# Fitting a nanobody to an Enterococcus isochorismatase-like protein

How does a binder grip a surface where charged side chains, exposed backbone and nonpolar patches lie side by side? Every polar group it covers must give up water, so the binder has to offer something in exchange. That is the problem at this site on an isochorismatase-like domain-containing protein from Enterococcus.

The target sequence is: MLKKMLLVLDGQTGVLDRGIHKKNQIISNINLLIDKFDTIQQPILFTRHTNKTSLVAETGSWELVSTIRCPETPIYFNKKRSNIFAEENFIELLKRLNIQTIYICGFVTNGCVQVACLESQSRGFETFLLEDAHSTFVKNAEKVIDSWNQKLAEAGIEVSKTHEAIEQLAND

The starting nanobody is: QLQLVESGGGLVQAGGSMRLSCAASRNIEDLNVGWHRQAPGKQRELVAKISSDRAFYADSVKGRFTISRDNTKNTVYLQMNSLKVEDTAVYYCAARKRGSPNAYWGQGTQVTVSS

All structures and binding outcomes here come from computational prediction, not from measurement. Residues are numbered sequentially along each chain, not by an antibody scheme. The nanobody has three variable loops, CDR1 to CDR3, on a supporting framework. Each variant is made from, and compared with, the reference, meaning the best design so far.

## The loops around target E158

What happens when K49P puts a proline in the binder's CDR2? Predicted affinity falls sharply. K49 hydrogen-bonds to the backbone of target G156 and forms a salt bridge with target E158, whereas the variant cannot be placed on the target with confidence. Proline lacks lysine's reach and charge and also constrains the backbone, any of which could explain the loss.

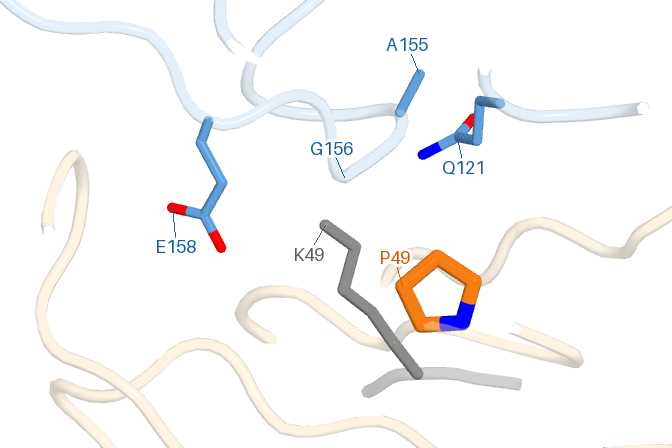
K49P near target Q121, A155, G156 and E158, with the old side chain in gray, the new one in orange and target residues in blue. In every panel, a dashed line is a polar contact in that particular model; the text counts only contacts that most of the models share.

How does R98A, in CDR3, fare? It is expected to be a weaker binder. R98 only grazes target E158, and the variant has no reliable docked arrangement, so the contacts explain little. The arginine may offer longer-range attraction to the target's acidic residues.

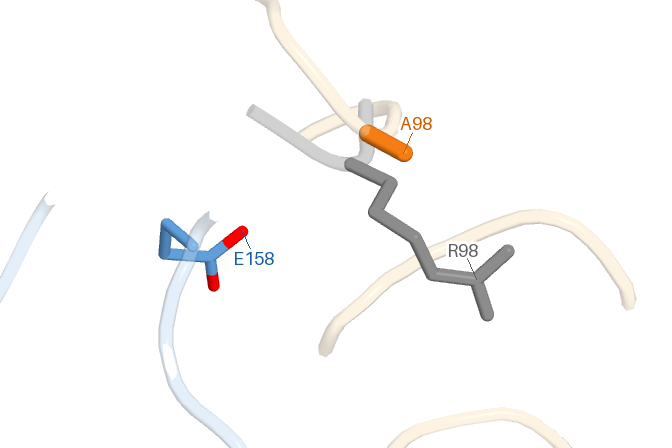
R98A beside target E158, with the variant laid onto the earlier design's pose.

What about swapping a polar side chain for a nonpolar one with N32V in CDR1? Predicted affinity rises sharply, and this variant becomes the reference. N32 hydrogen-bonds to target E158, which valine hardly reaches. Binder R96 now gains a salt bridge to E158 while leaving target F128, and binder S100 and P101 gain packing against target Q168 and K4, respectively. One reading is that removing a neutral partner leaves the glutamate better placed for a charged one.

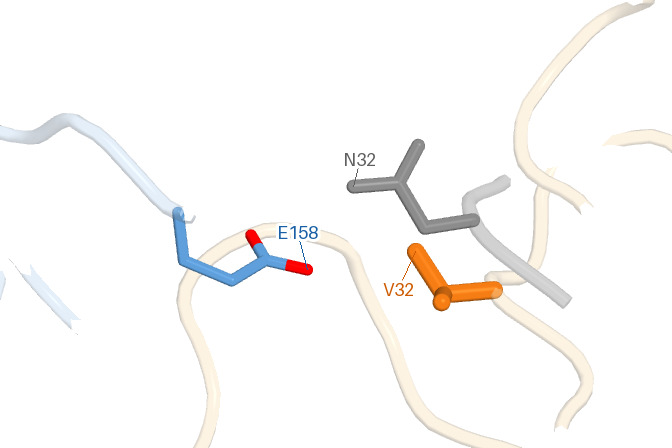
N32V beside target E158.

## CDR2 and CDR3 along the target's helices and strands

What does N102R do, farther along CDR3? It is predicted to impair binding severely. N102 hydrogen-bonds to the backbone of target Q168, and with arginine no dependable complex emerges. The long, charged side chain may be hard to accommodate near the end of the target chain.

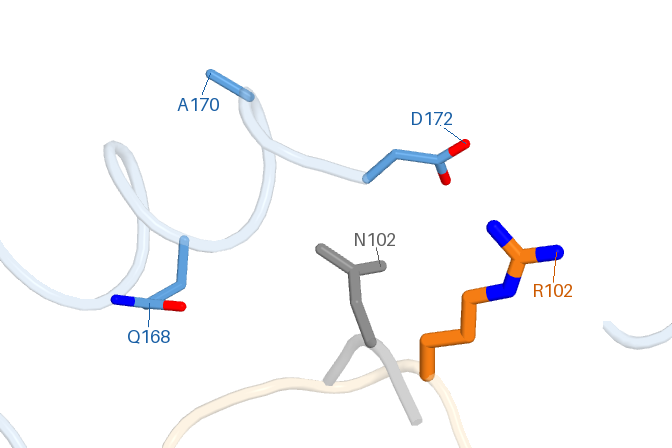
N102R near target Q168, A170 and D172.

How do F56D in CDR2 and S100Q in CDR3 work together? Predicted affinity is much lower. In the reference, F56 lies against target E154, A155 and G156, while S100 touches and hydrogen-bonds to target Q168. The variant's placement is uncertain. Trading an aromatic ring for a negative charge beside a glutamate seems costly, but the larger glutamine could also be responsible.

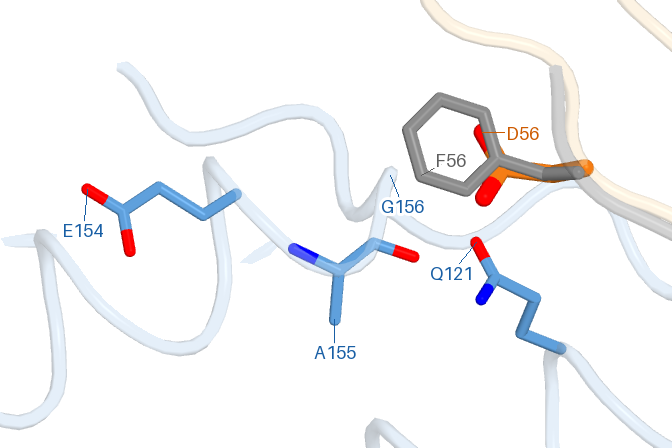
F56D near target Q121, E154, A155 and G156.

What if G99K gives the CDR3 glycine a side chain? This variant is expected to be a stronger binder, and it becomes the reference. K99 keeps the backbone hydrogen bond that glycine makes to target E158, and adds packing against target S160 and a salt bridge with target E164. These gains apparently outweigh the loss of packing between binder S100 and target Q168.

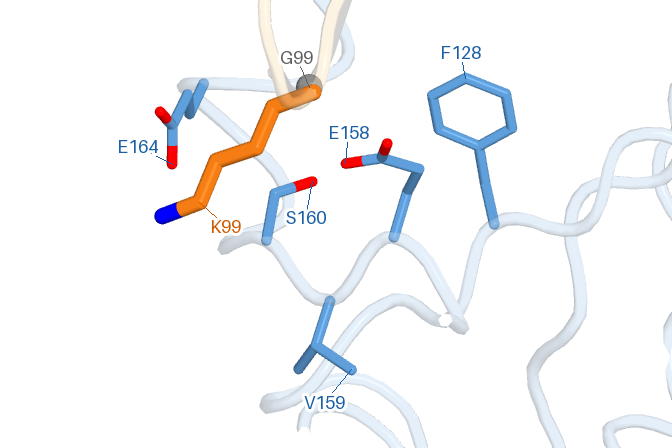
G99K among target F128, E158, V159, S160 and E164.

What follows from pairing R54Y in CDR2 with P101D in CDR3? Predicted affinity falls. Tyrosine rests against target G156 but gives up arginine's hydrogen bond to the backbone of target E154. Where proline lies against target K4 and Q168, aspartate makes a salt bridge to K4 and a hydrogen bond to target Y103, though it sits near the like charge of target D172.

Elsewhere, binder K49 and F56 gain contacts with target E126 and Q121, while binder framework residues H36 and Q43 lose hydrogen bonds to target Q100 and K95. With so much shifting, this variant alone cannot assign the cost to either replacement.

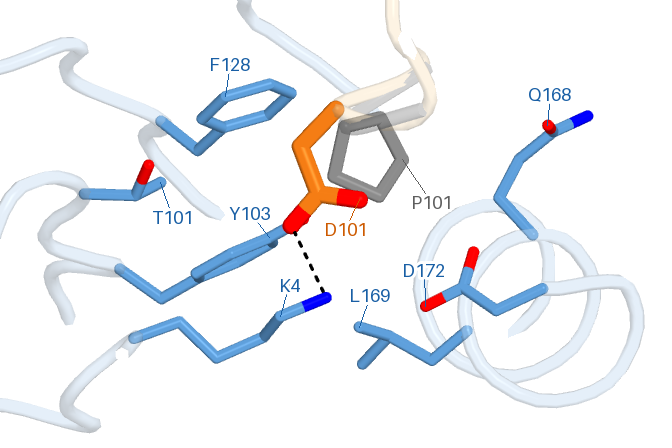
P101D among target residues including K4, Y103, F128, Q168 and D172.

How does K49P behave when joined by N102L in CDR3? The pair is predicted to impair binding greatly. In this reference, K49 hydrogen-bonds to the backbone of target G156 and N102 leans on target D172, but the variant finds no convincing position. The earlier K49P result suggests that proline could account for this, leaving leucine's effect unknown.

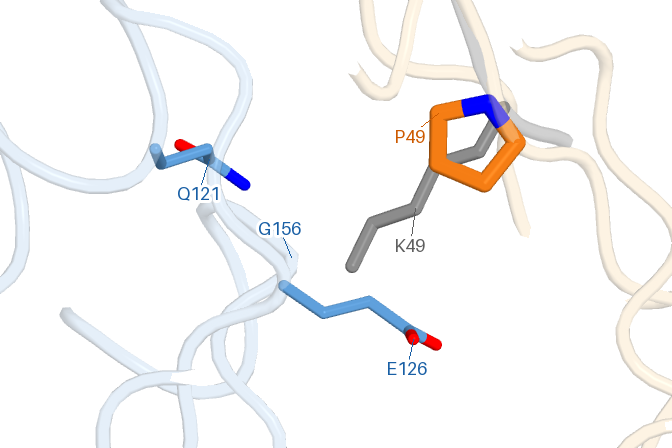
K49P near target Q121, E126 and G156.

What comes of I28T in CDR1 together with R54K in CDR2? Predicted affinity is higher, and both replacements are carried forward. Neither isoleucine nor threonine at binder position 28 makes lasting contact with the target. K54 keeps the hydrogen bond to the backbone of target E154, without arginine's packing there. The contacts do not explain the gain, and neither replacement can be credited alone.

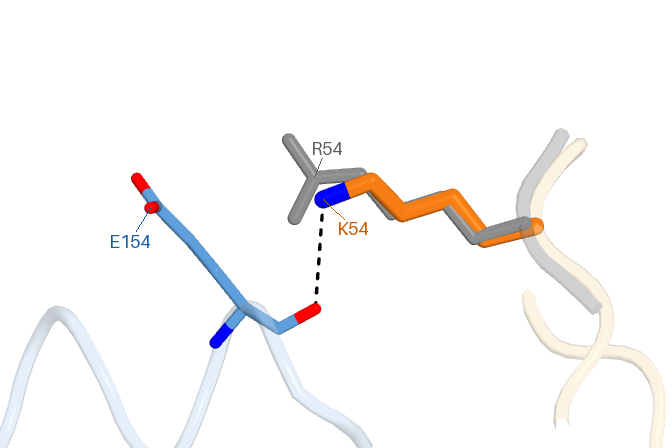
R54K beside target E154.

## The end of the target chain and its neighbors

Does a smaller polar side chain in CDR3, N102S, make a difference? Predicted affinity is about the same, so the reference stays. Asparagine's hydrogen bond to the backbone of target Q168 disappears, and serine only brushes target N171 and D172. That bond therefore seems dispensable, and the trouble with N102R more likely lies in arginine's size or charge.

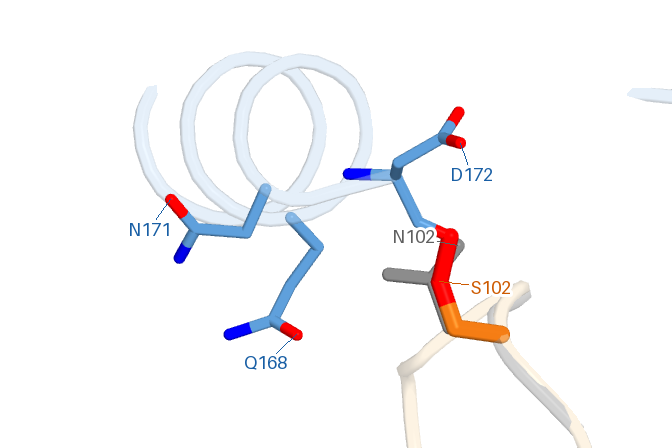
N102S near target Q168, N171 and D172.

What happens with V32R in CDR1 and P101V in CDR3? The variant is expected to be a much weaker binder. Unlike valine, R32 forms a salt bridge with target E158 and a hydrogen bond to the backbone of target G156. V101 leaves target K4 and nestles against target Y103, F128, Q168 and L169. These contacts look attractive, but binder R96 loses its packing and salt bridge with E158. Competition between the arginines is a plausible cause, although P101V may contribute.

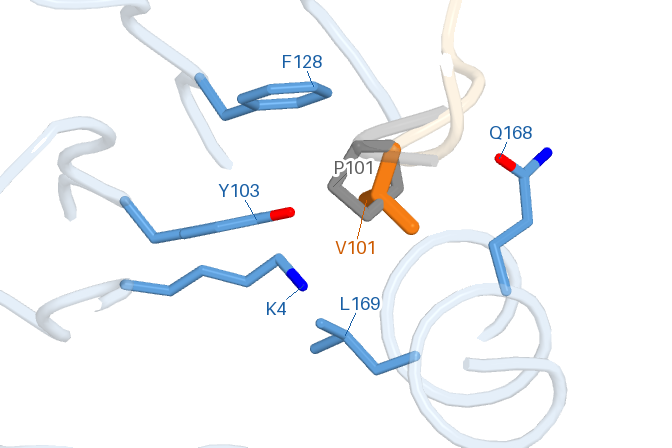
P101V among target K4, Y103, F128, Q168 and L169.

What does P101D do by itself? Predicted affinity is essentially unchanged, and proline is retained. Aspartate exchanges proline's contact with target Q168 for packing against target Y103 and F128, a hydrogen bond to Y103 and a salt bridge with target K4. The cost of stripping water from its charge may cancel these gains. This points toward R54Y as the liability in the earlier pair, though the reference has changed since then.

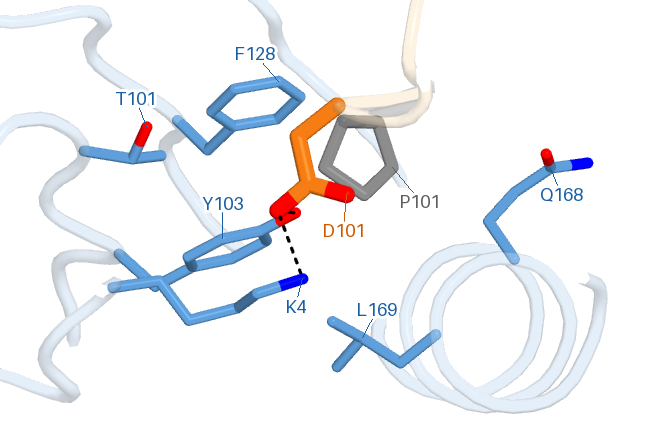
P101D among target K4, T101, Y103, F128, Q168 and L169.

## The acidic patch of target E126, E158 and E164

How do S51V in CDR2 and R98K in CDR3 compare with the reference? The variant is expected to bind about equally well, and neither replacement is kept. Binder position 51 has no persistent target contact either way, and K98 skims target E158 just as arginine does. Set beside R98A, this fits the idea that positive charge is what position 98 contributes.

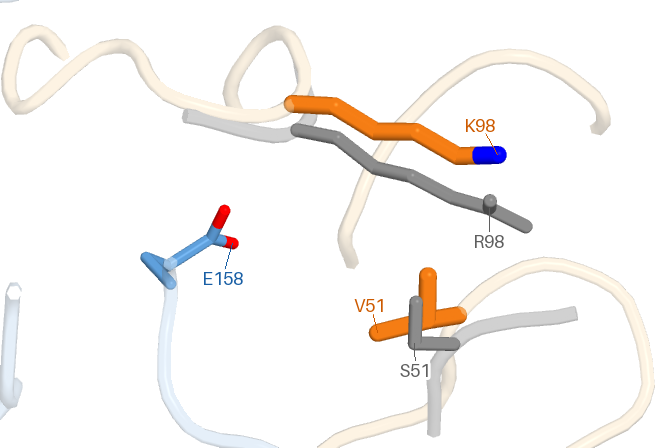
R98K and S51V, shown with target E158.

What if V32N restores the original CDR1 residue at this stage? Predicted affinity falls steeply. Asparagine regains its hydrogen bond to target E158, and binder K49 regains its salt bridge to the same residue. Binder R96 does not lose its own bridge, so freeing E158 for R96 cannot be the whole reason that valine is favored. The preference holds in both directions, but the contacts do not fully explain it.

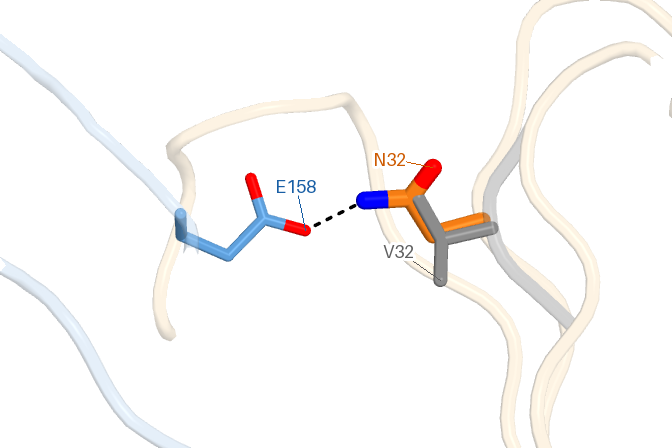
V32N beside target E158.

What is the effect of K99T in CDR3? Predicted affinity is lower. Threonine still touches target S160, but the salt bridge to target E164 and the backbone hydrogen bond to target E158 are gone, as is the hydrogen bond from binder S100 to target Q168. A renewed bridge from binder K49 to E158 evidently does not compensate. Lysine's length and charge seem to supply what both glycine and threonine lack.

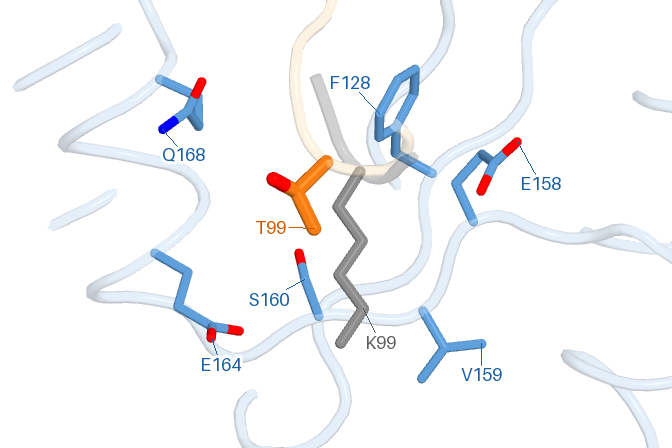
K99T among target F128, E158, V159, S160, E164 and Q168.

How does CDR3 respond to K99G combined with N102R? The variant is expected to be a far weaker binder. Glycine keeps the backbone hydrogen bond to target E158 but loses the contacts with target S160 and E164. R102 trades asparagine's bond to target Q168 for a salt bridge and a hydrogen bond with target D172, and binder K49 again pairs with E158. Both replacements go against earlier results, so each probably contributes. A salt bridge to the target's last residue, which may be mobile, could be worth little.

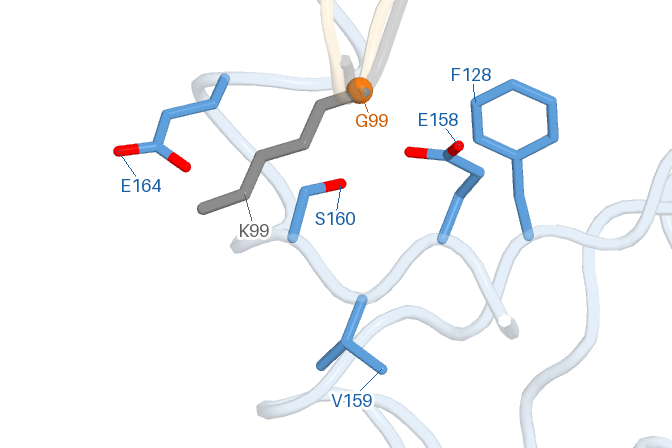
K99G among target F128, E158, V159, S160 and E164.

What does R96S do near the start of CDR3? It is predicted to impair binding severely. R96 forms salt bridges with target E126 and E158, whereas serine makes no sustained target contact. Binder K49 picks up E158, but binder Q43 loses its hydrogen bond to the backbone of target L94. The arginine appears to anchor the loop between the glutamates, and may help seat the framework too.

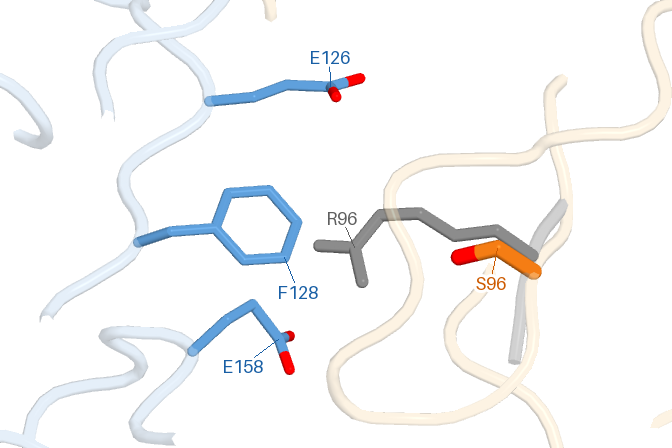
R96S near target E126, F128 and E158.

## The whole interface

The best design overall carries I28T, N32V, R54K and G99K. Its predicted affinity is much higher than that of the starting nanobody, and its interface is modelled with confidence.

Its sequence is: QLQLVESGGGLVQAGGSMRLSCAASRNTEDLVVGWHRQAPGKQRELVAKISSDKAFYADSVKGRFTISRDNTKNTVYLQMNSLKVEDTAVYYCAARKRKSPNAYWGQGTQVTVSS

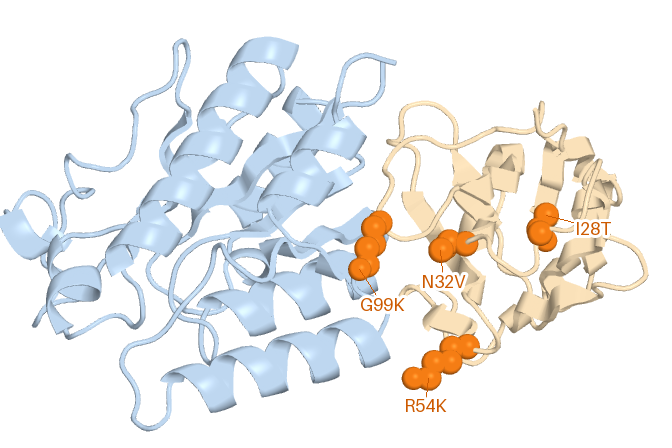
The final complex, with the target in pale blue, the binder in pale orange and the side chains that differ from the start as orange spheres.

So what does this target want from a binder? The predictions favor long, positive side chains placed to reach its glutamates: binder R96 between target E126 and E158, and binder K99 across target S160 to E164. Either arginine or lysine seems to suit binder position 98. At binder position 32, they favor a small, nonpolar valine over an asparagine that hydrogen-bonds to E158.

Around this center, the favored design grips the target's backbone. Binder K49 and K54 hydrogen-bond to target G156 and E154, and the ring of binder F56 covers target A155 and G156, though F56 is never replaced alone. In the binder's framework, Q43 bonds to the backbone of target L94 and I99, while L46 and D59 pair backbone to backbone with target G124 and S122; no variant changes these positions. Binder position 101 accepts proline or aspartate, and 102 accepts asparagine or serine.

Within the binder, the predictions argue against proline at 49, arginine at 102, and short, neutral replacements for the basic residues at 96, 98 and 99. Arginine at 32, tyrosine at 54 and aspartate at 56 are suspect, but appear only alongside other replacements. Above all, a new salt bridge is no guarantee, since several variants gain one with target E158 or D172 and still have lower predicted affinity.